The target is the bacterial RNA-binding protein Hfq: MQDPFLNTLRREKVPVTVFLVNGIKLQGVITSFDNYCLLLKNSVTQLVFKHAISTVMPSRNIHTGDEHHRDERPAPRSESSAPKDKE

The starting binder is a nanobody, numbered sequentially along its chain: QVQLVESGGGLVQAGGSLRLSCAASGRTISSFDIGWFRQAPGKERESVAAIEAIGGTTHYADSVKGRFTISRDNSKNTVYLQMNSLKPEDTAVYYCAAVDPYYTYGSILLNYWGQGTQVTVSS

Computed backbone of the complex, before any changes:
Amino acid sequence: MQDPFLNTLRREKVPVTVFLVNGIKLQGVITSFDNYCLLLKNSVTQLVFKHAISTVMPSRNIHTGDEHHRDERPAPRSESSAPKDKE
Amino acid sequence: QVQLVESGGGLVQAGGSLRLSCAASGRTISSFDIGWFRQAPGKERESVAAIEAIGGTTHYADSVKGRFTISRDNSKNTVYLQMNSLKPEDTAVYYCAAVDPYYTYGSILLNYWGQGTQVTVSS
């Protein structure tokens, strides 16, 4: 069973913030995901393993009637700096 | 600094086998999560297989389960993808990627990608 939350984010190209358990925040669009990882694209493609993810937060509301499946691994996060745009 | 170099790609008949290697230099990768990814023309890059550093847990895409095996040889600083029962649909450029969860640069989680190796499966 695929995760309908992540699938909606990928299909609609919703910008997301991915909070990692080590306190890092990543921003981009999910271009691919699996049961164990996702690829997040902005100016580069970043590999993120799901066991390192605390939360995936969409930049806008999404609701399609899909059911929630799995929560991301919740964890506190700390922010030492804001994400940067780079080109 | 970590460099990843894939090798072992090539042309093979359907039903055949190939073993891809992802050799790392610069640092040992025993503490890294490692994945194999592929990208066919006109498609997004997709995950194929992964091996976690802690516990050595392996993961596979449904399309390759039972046919592909990921393994790690820390003594050679290398990760392998054994590909059996190859199909034309497996034709793609295959990339390895590594994430060291303890190594960051500023607030950015560093991950490393190889340059890719072409696998072509003819019918």

All structures and binding effects described here are computed predictions, not experimental findings.

## Candidate 1: D33S + L109I

The binder's D33, in CDR1, rests against target F49 and hydrogen-bonds to target H51. Its L109, in CDR3, packs against target L20. With D33S + L109I, predicted binding comes out far weaker than for the reference, the best design so far, which at this point is the starting nanobody.

No reliable bound arrangement emerges, so there are no new contacts to read. Serine is shorter than aspartate and uncharged, so it may fail to hold H51, but either change could be responsible.

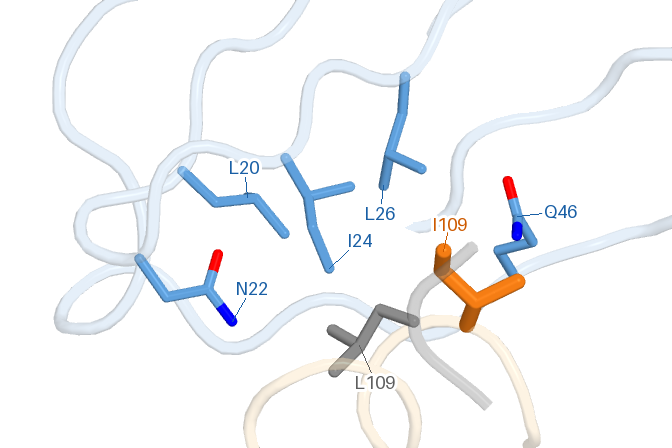
L109I near target L20, I24, L26 and Q46, with the old side chain in gray, the new one in orange and target residues in blue. These views use one predicted model apiece and draw its polar contacts as dashes; the discussion ignores those that don't recur across predictions.

## Candidate 2: S31L

The binder's S31, in CDR1, makes no lasting contact with Hfq. The S31L variant is predicted to bind about as well as the reference.

Leucine finds no steady partner either. A larger hydrophobic side chain presumably adds little when it has no surface to cover, and the serine stays.

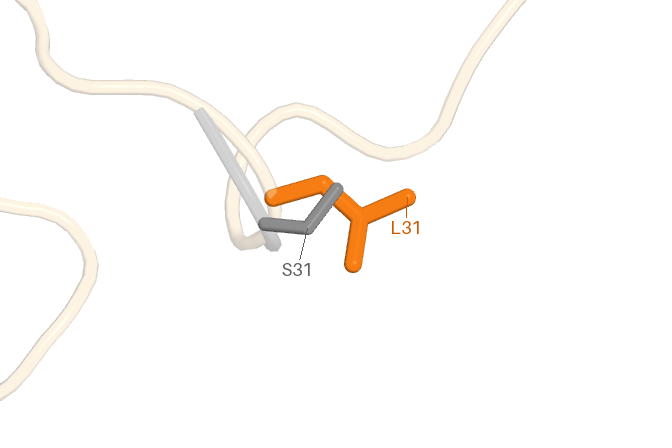
S31L, with no target residue close enough to be drawn.

## Candidate 3: I34T

The binder's I34, also in CDR1, only grazes target F49. Predicted affinity goes up with I34T, and this candidate becomes the reference.

Threonine grazes F49 just as isoleucine does, so the contacts do not explain the gain. A smaller, more polar side chain might alter how CDR1 settles, but that is conjecture.

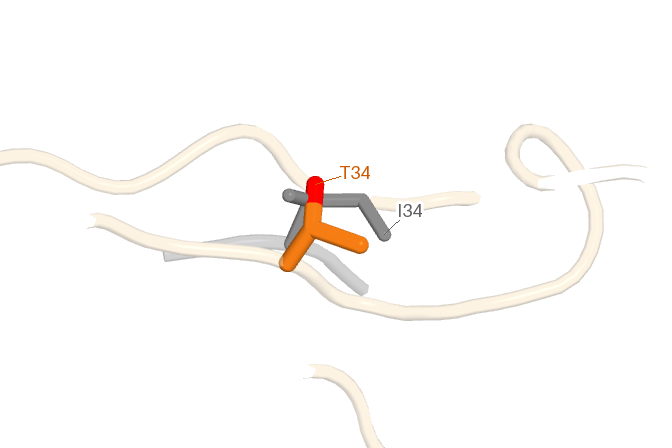
I34T, with no target residue near enough to appear.

## Candidate 4: Y103N

In CDR3, the binder's Y103 lightly brushes target N22 and I24. The predicted effect of Y103N on affinity is detrimental, so the tyrosine is kept.

Asparagine brushes the same residues, leaving no obvious lost contact to blame. The aromatic ring may help support the shape of the loop.

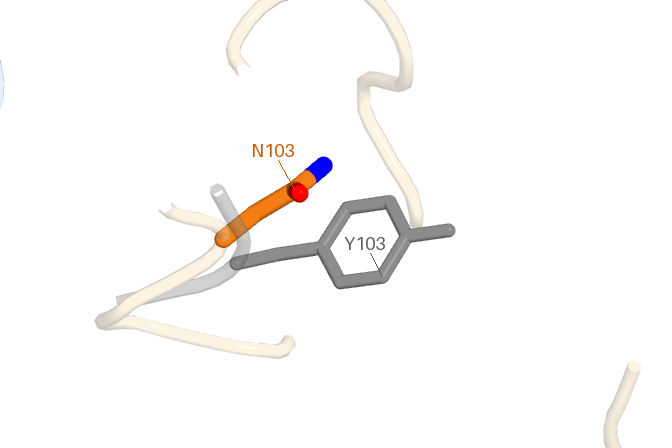
Y103N, shown without target residues because none lies close enough.

## Candidate 5: N111V

The binder's N111, in CDR3, lies against Q46 and L47 on a target strand and hydrogen-bonds to the backbone of L47. In the model, the N111V variant's engagement with the target fades, and the reference stands.

Valine still packs against both residues, but the hydrogen bond is gone. Its side chain is pure hydrocarbon, so it probably covers a polar backbone group without offering it a partner.

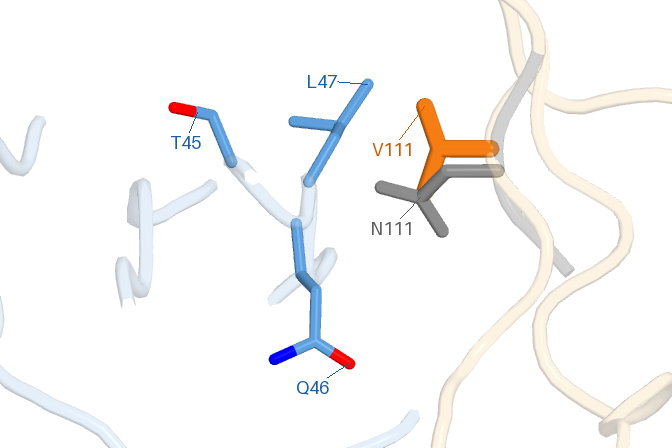
N111V beside target T45, Q46 and L47.

## Candidate 6: Y102F

The binder's Y102, in CDR3, makes only glancing contact with target N22. With Y102F, computed binding comes out about equal to the reference, and the change is not adopted.

Phenylalanine, which lacks the hydroxyl, now lies against K84 near the target's C-terminus. The unchanged outcome suggests that neither the hydroxyl nor this new contact matters much.

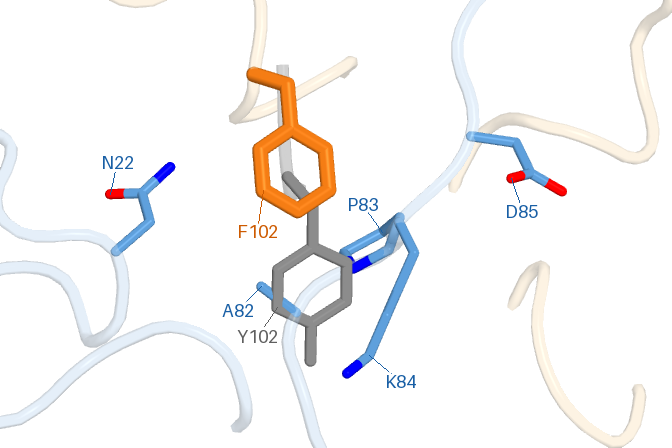
Y102F with target N22 and A82 to D85, the old binder laid onto the new pose.

## Candidate 7: S107G

The binder's S107, in CDR3, just reaches target I24. The S107G variant is predicted to be a weaker binder than the reference and is set aside.

Glycine sits marginally against target L26 and Q46. Binder T104 gains packing on target I24, and binder I108 on target V44 and Q46, while framework E44 of the binder loses target T31. Glycine's flexibility may make the loop costlier to order on binding. Added contacts do not necessarily improve a design.

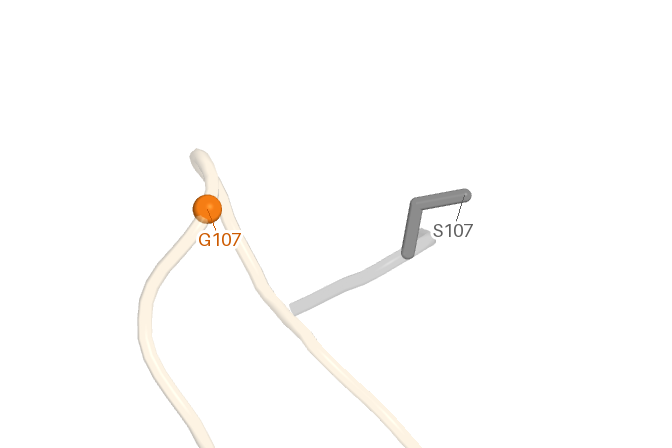
S107G, with the old binder laid onto the new pose and no target residue close enough to be drawn.

## Candidate 8: D33T + S107Y

In the reference, binder D33 contacts target F49 and hydrogen-bonds to H51, while binder S107 skims target I24. Predicted affinity drops sharply with D33T + S107Y, so neither change is kept.

The model cannot place this binder with confidence. As in candidate 1, the aspartate is gone, which raises suspicion about position 33. A bulky tyrosine at 107 could also disturb CDR3, however.

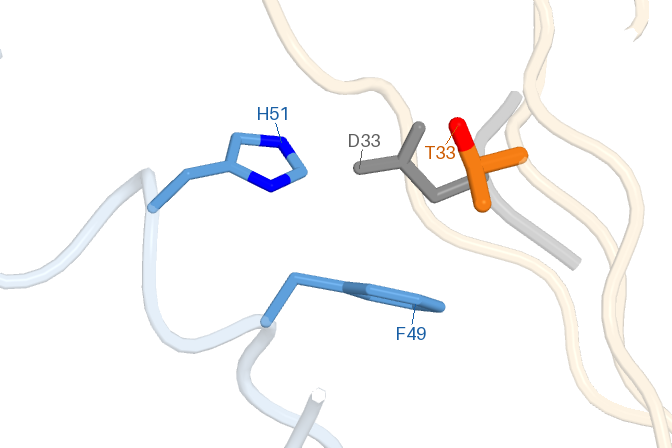
D33T next to target F49 and H51.

## Candidate 9: A50Y

The binder's A50, in CDR2, sits against the aromatic rings of target Y36 and F49. A50Y is expected to harm affinity, so the alanine remains.

Tyrosine keeps both contacts and reaches target H51, but the whole binder shifts. Binder D33 gains packing on target H51, binder F37 trades target L39 for F49, and binder S47 gains a backbone hydrogen bond to target D34. Binder E44 loses target T31, and binder R45 loses its backbone hydrogen bond to target S32. The large ring probably fits only by pushing the framework out of its preferred position.

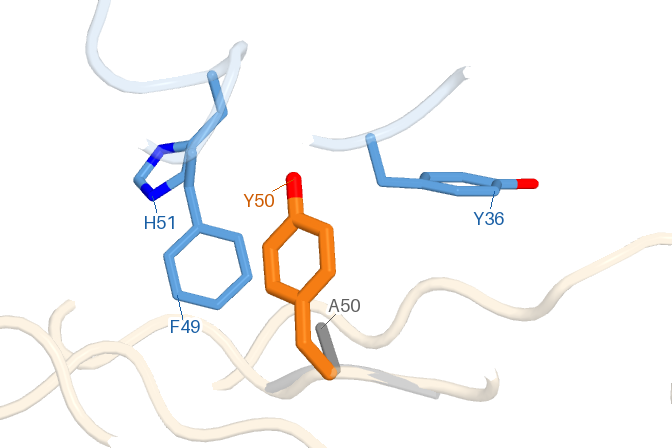
A50Y among target Y36, F49 and H51, with the old binder laid onto the new pose.

## Candidate 10: L109F + N111G

In the current reference, binder L109 rests on target L26. Binder N111 contacts target Q46 and L47 and hydrogen-bonds to the L47 backbone. The L109F + N111G variant's predicted engagement with the target holds steady, and the reference is unchanged.

F109 hardly touches target Q46, G111 has no stable contact, and binder Y102 gains a backbone hydrogen bond to target N22. That bond may offset the losses, and glycine may leave the target backbone more open to water than valine does. The two changes cannot be separated, but the hydrogen bond from position 111 appears dispensable in this combination.

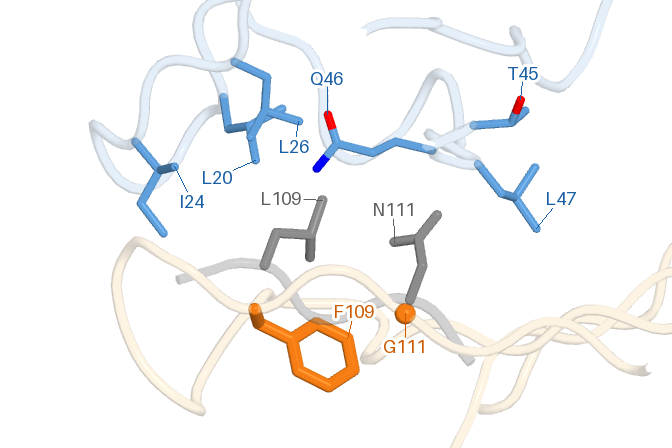
L109F + N111G with target L20, I24, L26, T45, Q46 and L47.

## Candidate 11: A97G

The binder's A97, at the base of CDR3, is at the edge of contact with target L47. With A97G, modelled binding is essentially that of the reference, so the change is not carried forward.

Glycine remains just as marginal, while binder W113 gains packing on L47. The tryptophan may make up for the missing methyl group, or that group may simply contribute little.

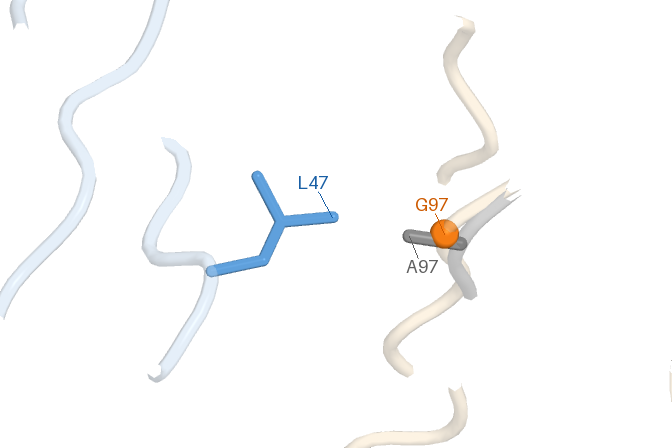
A97G near target L47.

## Candidate 12: A50I

Binder A50, nestled against target Y36 and F49, now becomes isoleucine. The A50I variant is a weaker predicted binder than the reference and is dropped.

Isoleucine touches the same rings and gains no new partner. Together with A50Y, this suggests a tight space that alanine already fills. Extra hydrophobic bulk seems to crowd it, whether aromatic or branched.

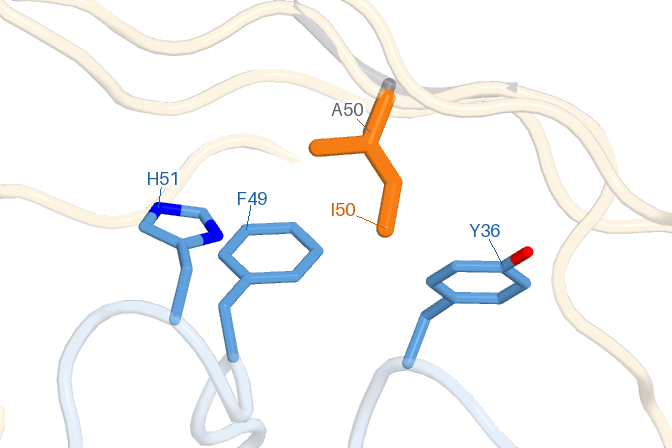
A50I with target Y36, F49 and H51, the old binder laid onto the new pose.

## Candidate 13: N111T

Binder N111, which lies along target Q46 and L47 and bonds to the L47 backbone, now becomes threonine. Predicted affinity rises with N111T, and the new reference carries I34T + N111T.

Threonine keeps the hydrogen bond and the packing on L47, though not the contact with Q46. Binder V48 gains a backbone hydrogen bond to target Y36, and binder Y102 settles against target V21 and N22. Threonine has nearly the shape of valine, with a hydroxyl in place of one methyl. Their opposite outcomes suggest that a side chain pressed against this strand should also satisfy its backbone.

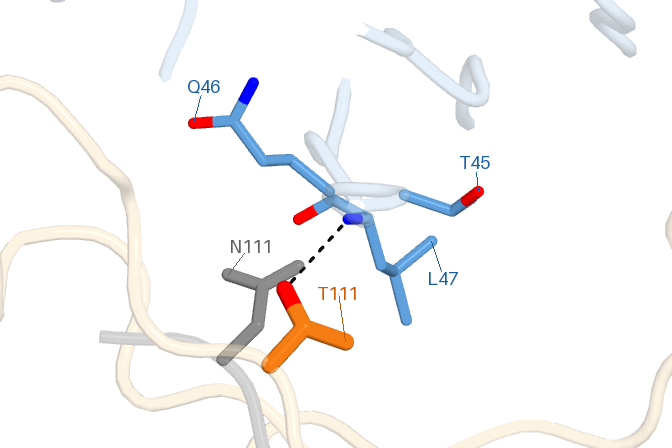
N111T alongside target T45, Q46 and L47.

## Candidate 14: E52M + L110T

The binder's E52, in CDR2, lies against target H51, while its L110, in CDR3, has no persistent target contact. The expected effect of E52M + L110T on affinity is beneficial, and both changes join the reference.

M52 packs against target F49, and T110 still has no steady partner. Binder P101 loses contact with target H51, and binder Y102 with target V21 and N22. Methionine's flexible, nonpolar chain suits an aromatic face, which could explain the gain. Threonine might also help by reducing exposed hydrophobic surface, and neither change is tested alone.

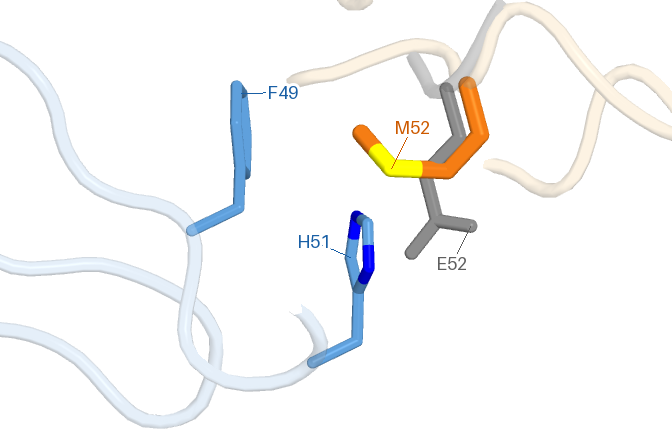
E52M beside target F49 and H51.

## Candidate 15: D33G + P101G

Binder D33 still contacts target F49 and hydrogen-bonds to H51, while P101 in CDR3 now has no regular contact with Hfq. The D33G + P101G variant's predicted engagement with the target falls away steeply, and the reference is retained.

No dependable complex is obtained. Glycine at 33 removes the side chain that bonds to H51, and replacing the rigid proline may loosen CDR3. Every candidate lacking D33 fares much worse, although each also carries a second change.

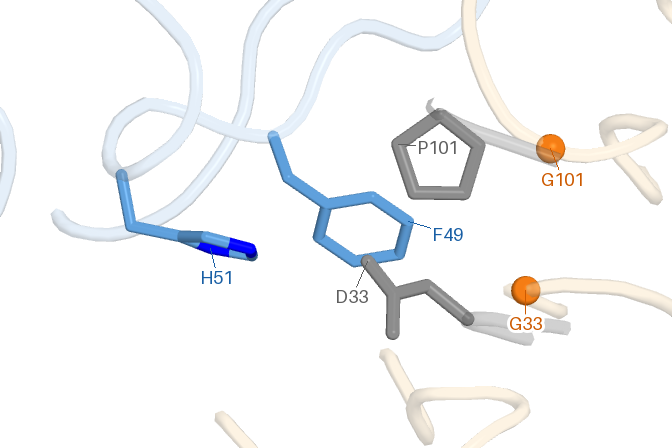
D33G near target F49 and H51.

## Candidate 16: V99A

The binder's V99, in CDR3, packs against target L47 and F49. With V99A, predicted binding comes out weaker than for the reference, so the valine stays.

Alanine scarcely reaches either residue, and a new backbone hydrogen bond between binder Y102 and target N22 does not make up the difference. Valine's branched side chain probably fills a hydrophobic space that alanine leaves partly empty.

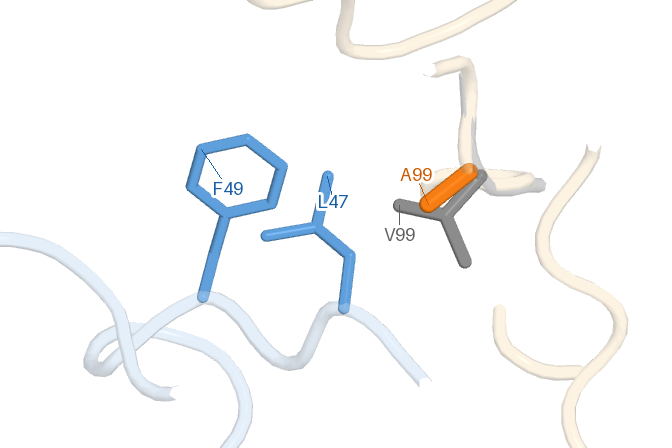
V99A facing target L47 and F49.

## The resulting design and what Hfq favors

The best design is candidate 14, carrying I34T + E52M + L110T + N111T. It is predicted to bind far better than the starting nanobody, with a confidently modelled interface.

Its sequence is: QVQLVESGGGLVQAGGSLRLSCAASGRTISSFDTGWFRQAPGKERESVAAIMAIGGTTHYADSVKGRFTISRDNSKNTVYLQMNSLKPEDTAVYYCAAVDPYYTYGSILTTYWGQGTQVTVSS

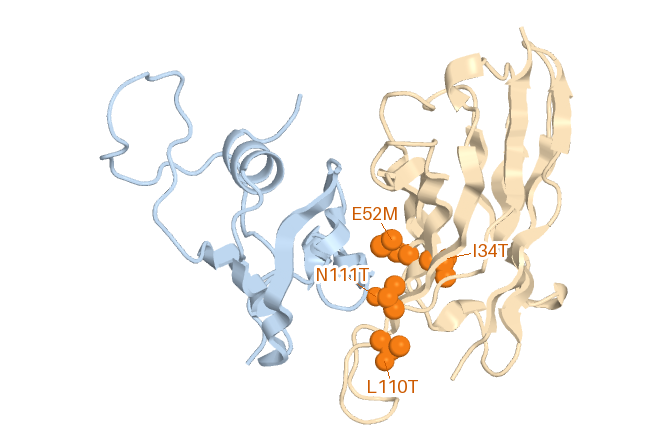
The whole final complex, with the target in pale blue, the binder in pale orange and side chains that differ from the start as orange spheres.

The predictions favor close-fitting nonpolar side chains over the target's Y36, L47 and F49. In the binder, this means a small alanine at 50 and the fuller valine at 99. Methionine at 52 also covers F49, though it shares its credit with T110.

They also favor well-placed polar groups around that patch. Threonine is the best residue tried at binder position 111, where it both packs on target L47 and bonds to its backbone. Aspartate at 33, bonded to target H51, is prudent to keep, although its role is never isolated. Threonine at binder position 34 helps for reasons the contacts do not reveal.

Much of the remaining interface comes from framework residues that these candidates leave untested. Binder F37 covers target C37, L39 and L47, and binder W113 rests on target L39 and T45 while bonding to the T45 backbone. Binder S47 hydrogen-bonds to target D34, and binder R45, V48 and A49 make backbone hydrogen bonds with target S32 or Y36.

In the binder, the predictions argue against extra bulk at 50, a smaller side chain at 99 and valine at 111. They also disfavor asparagine at 103 and glycine at 107, even though these positions hardly touch Hfq.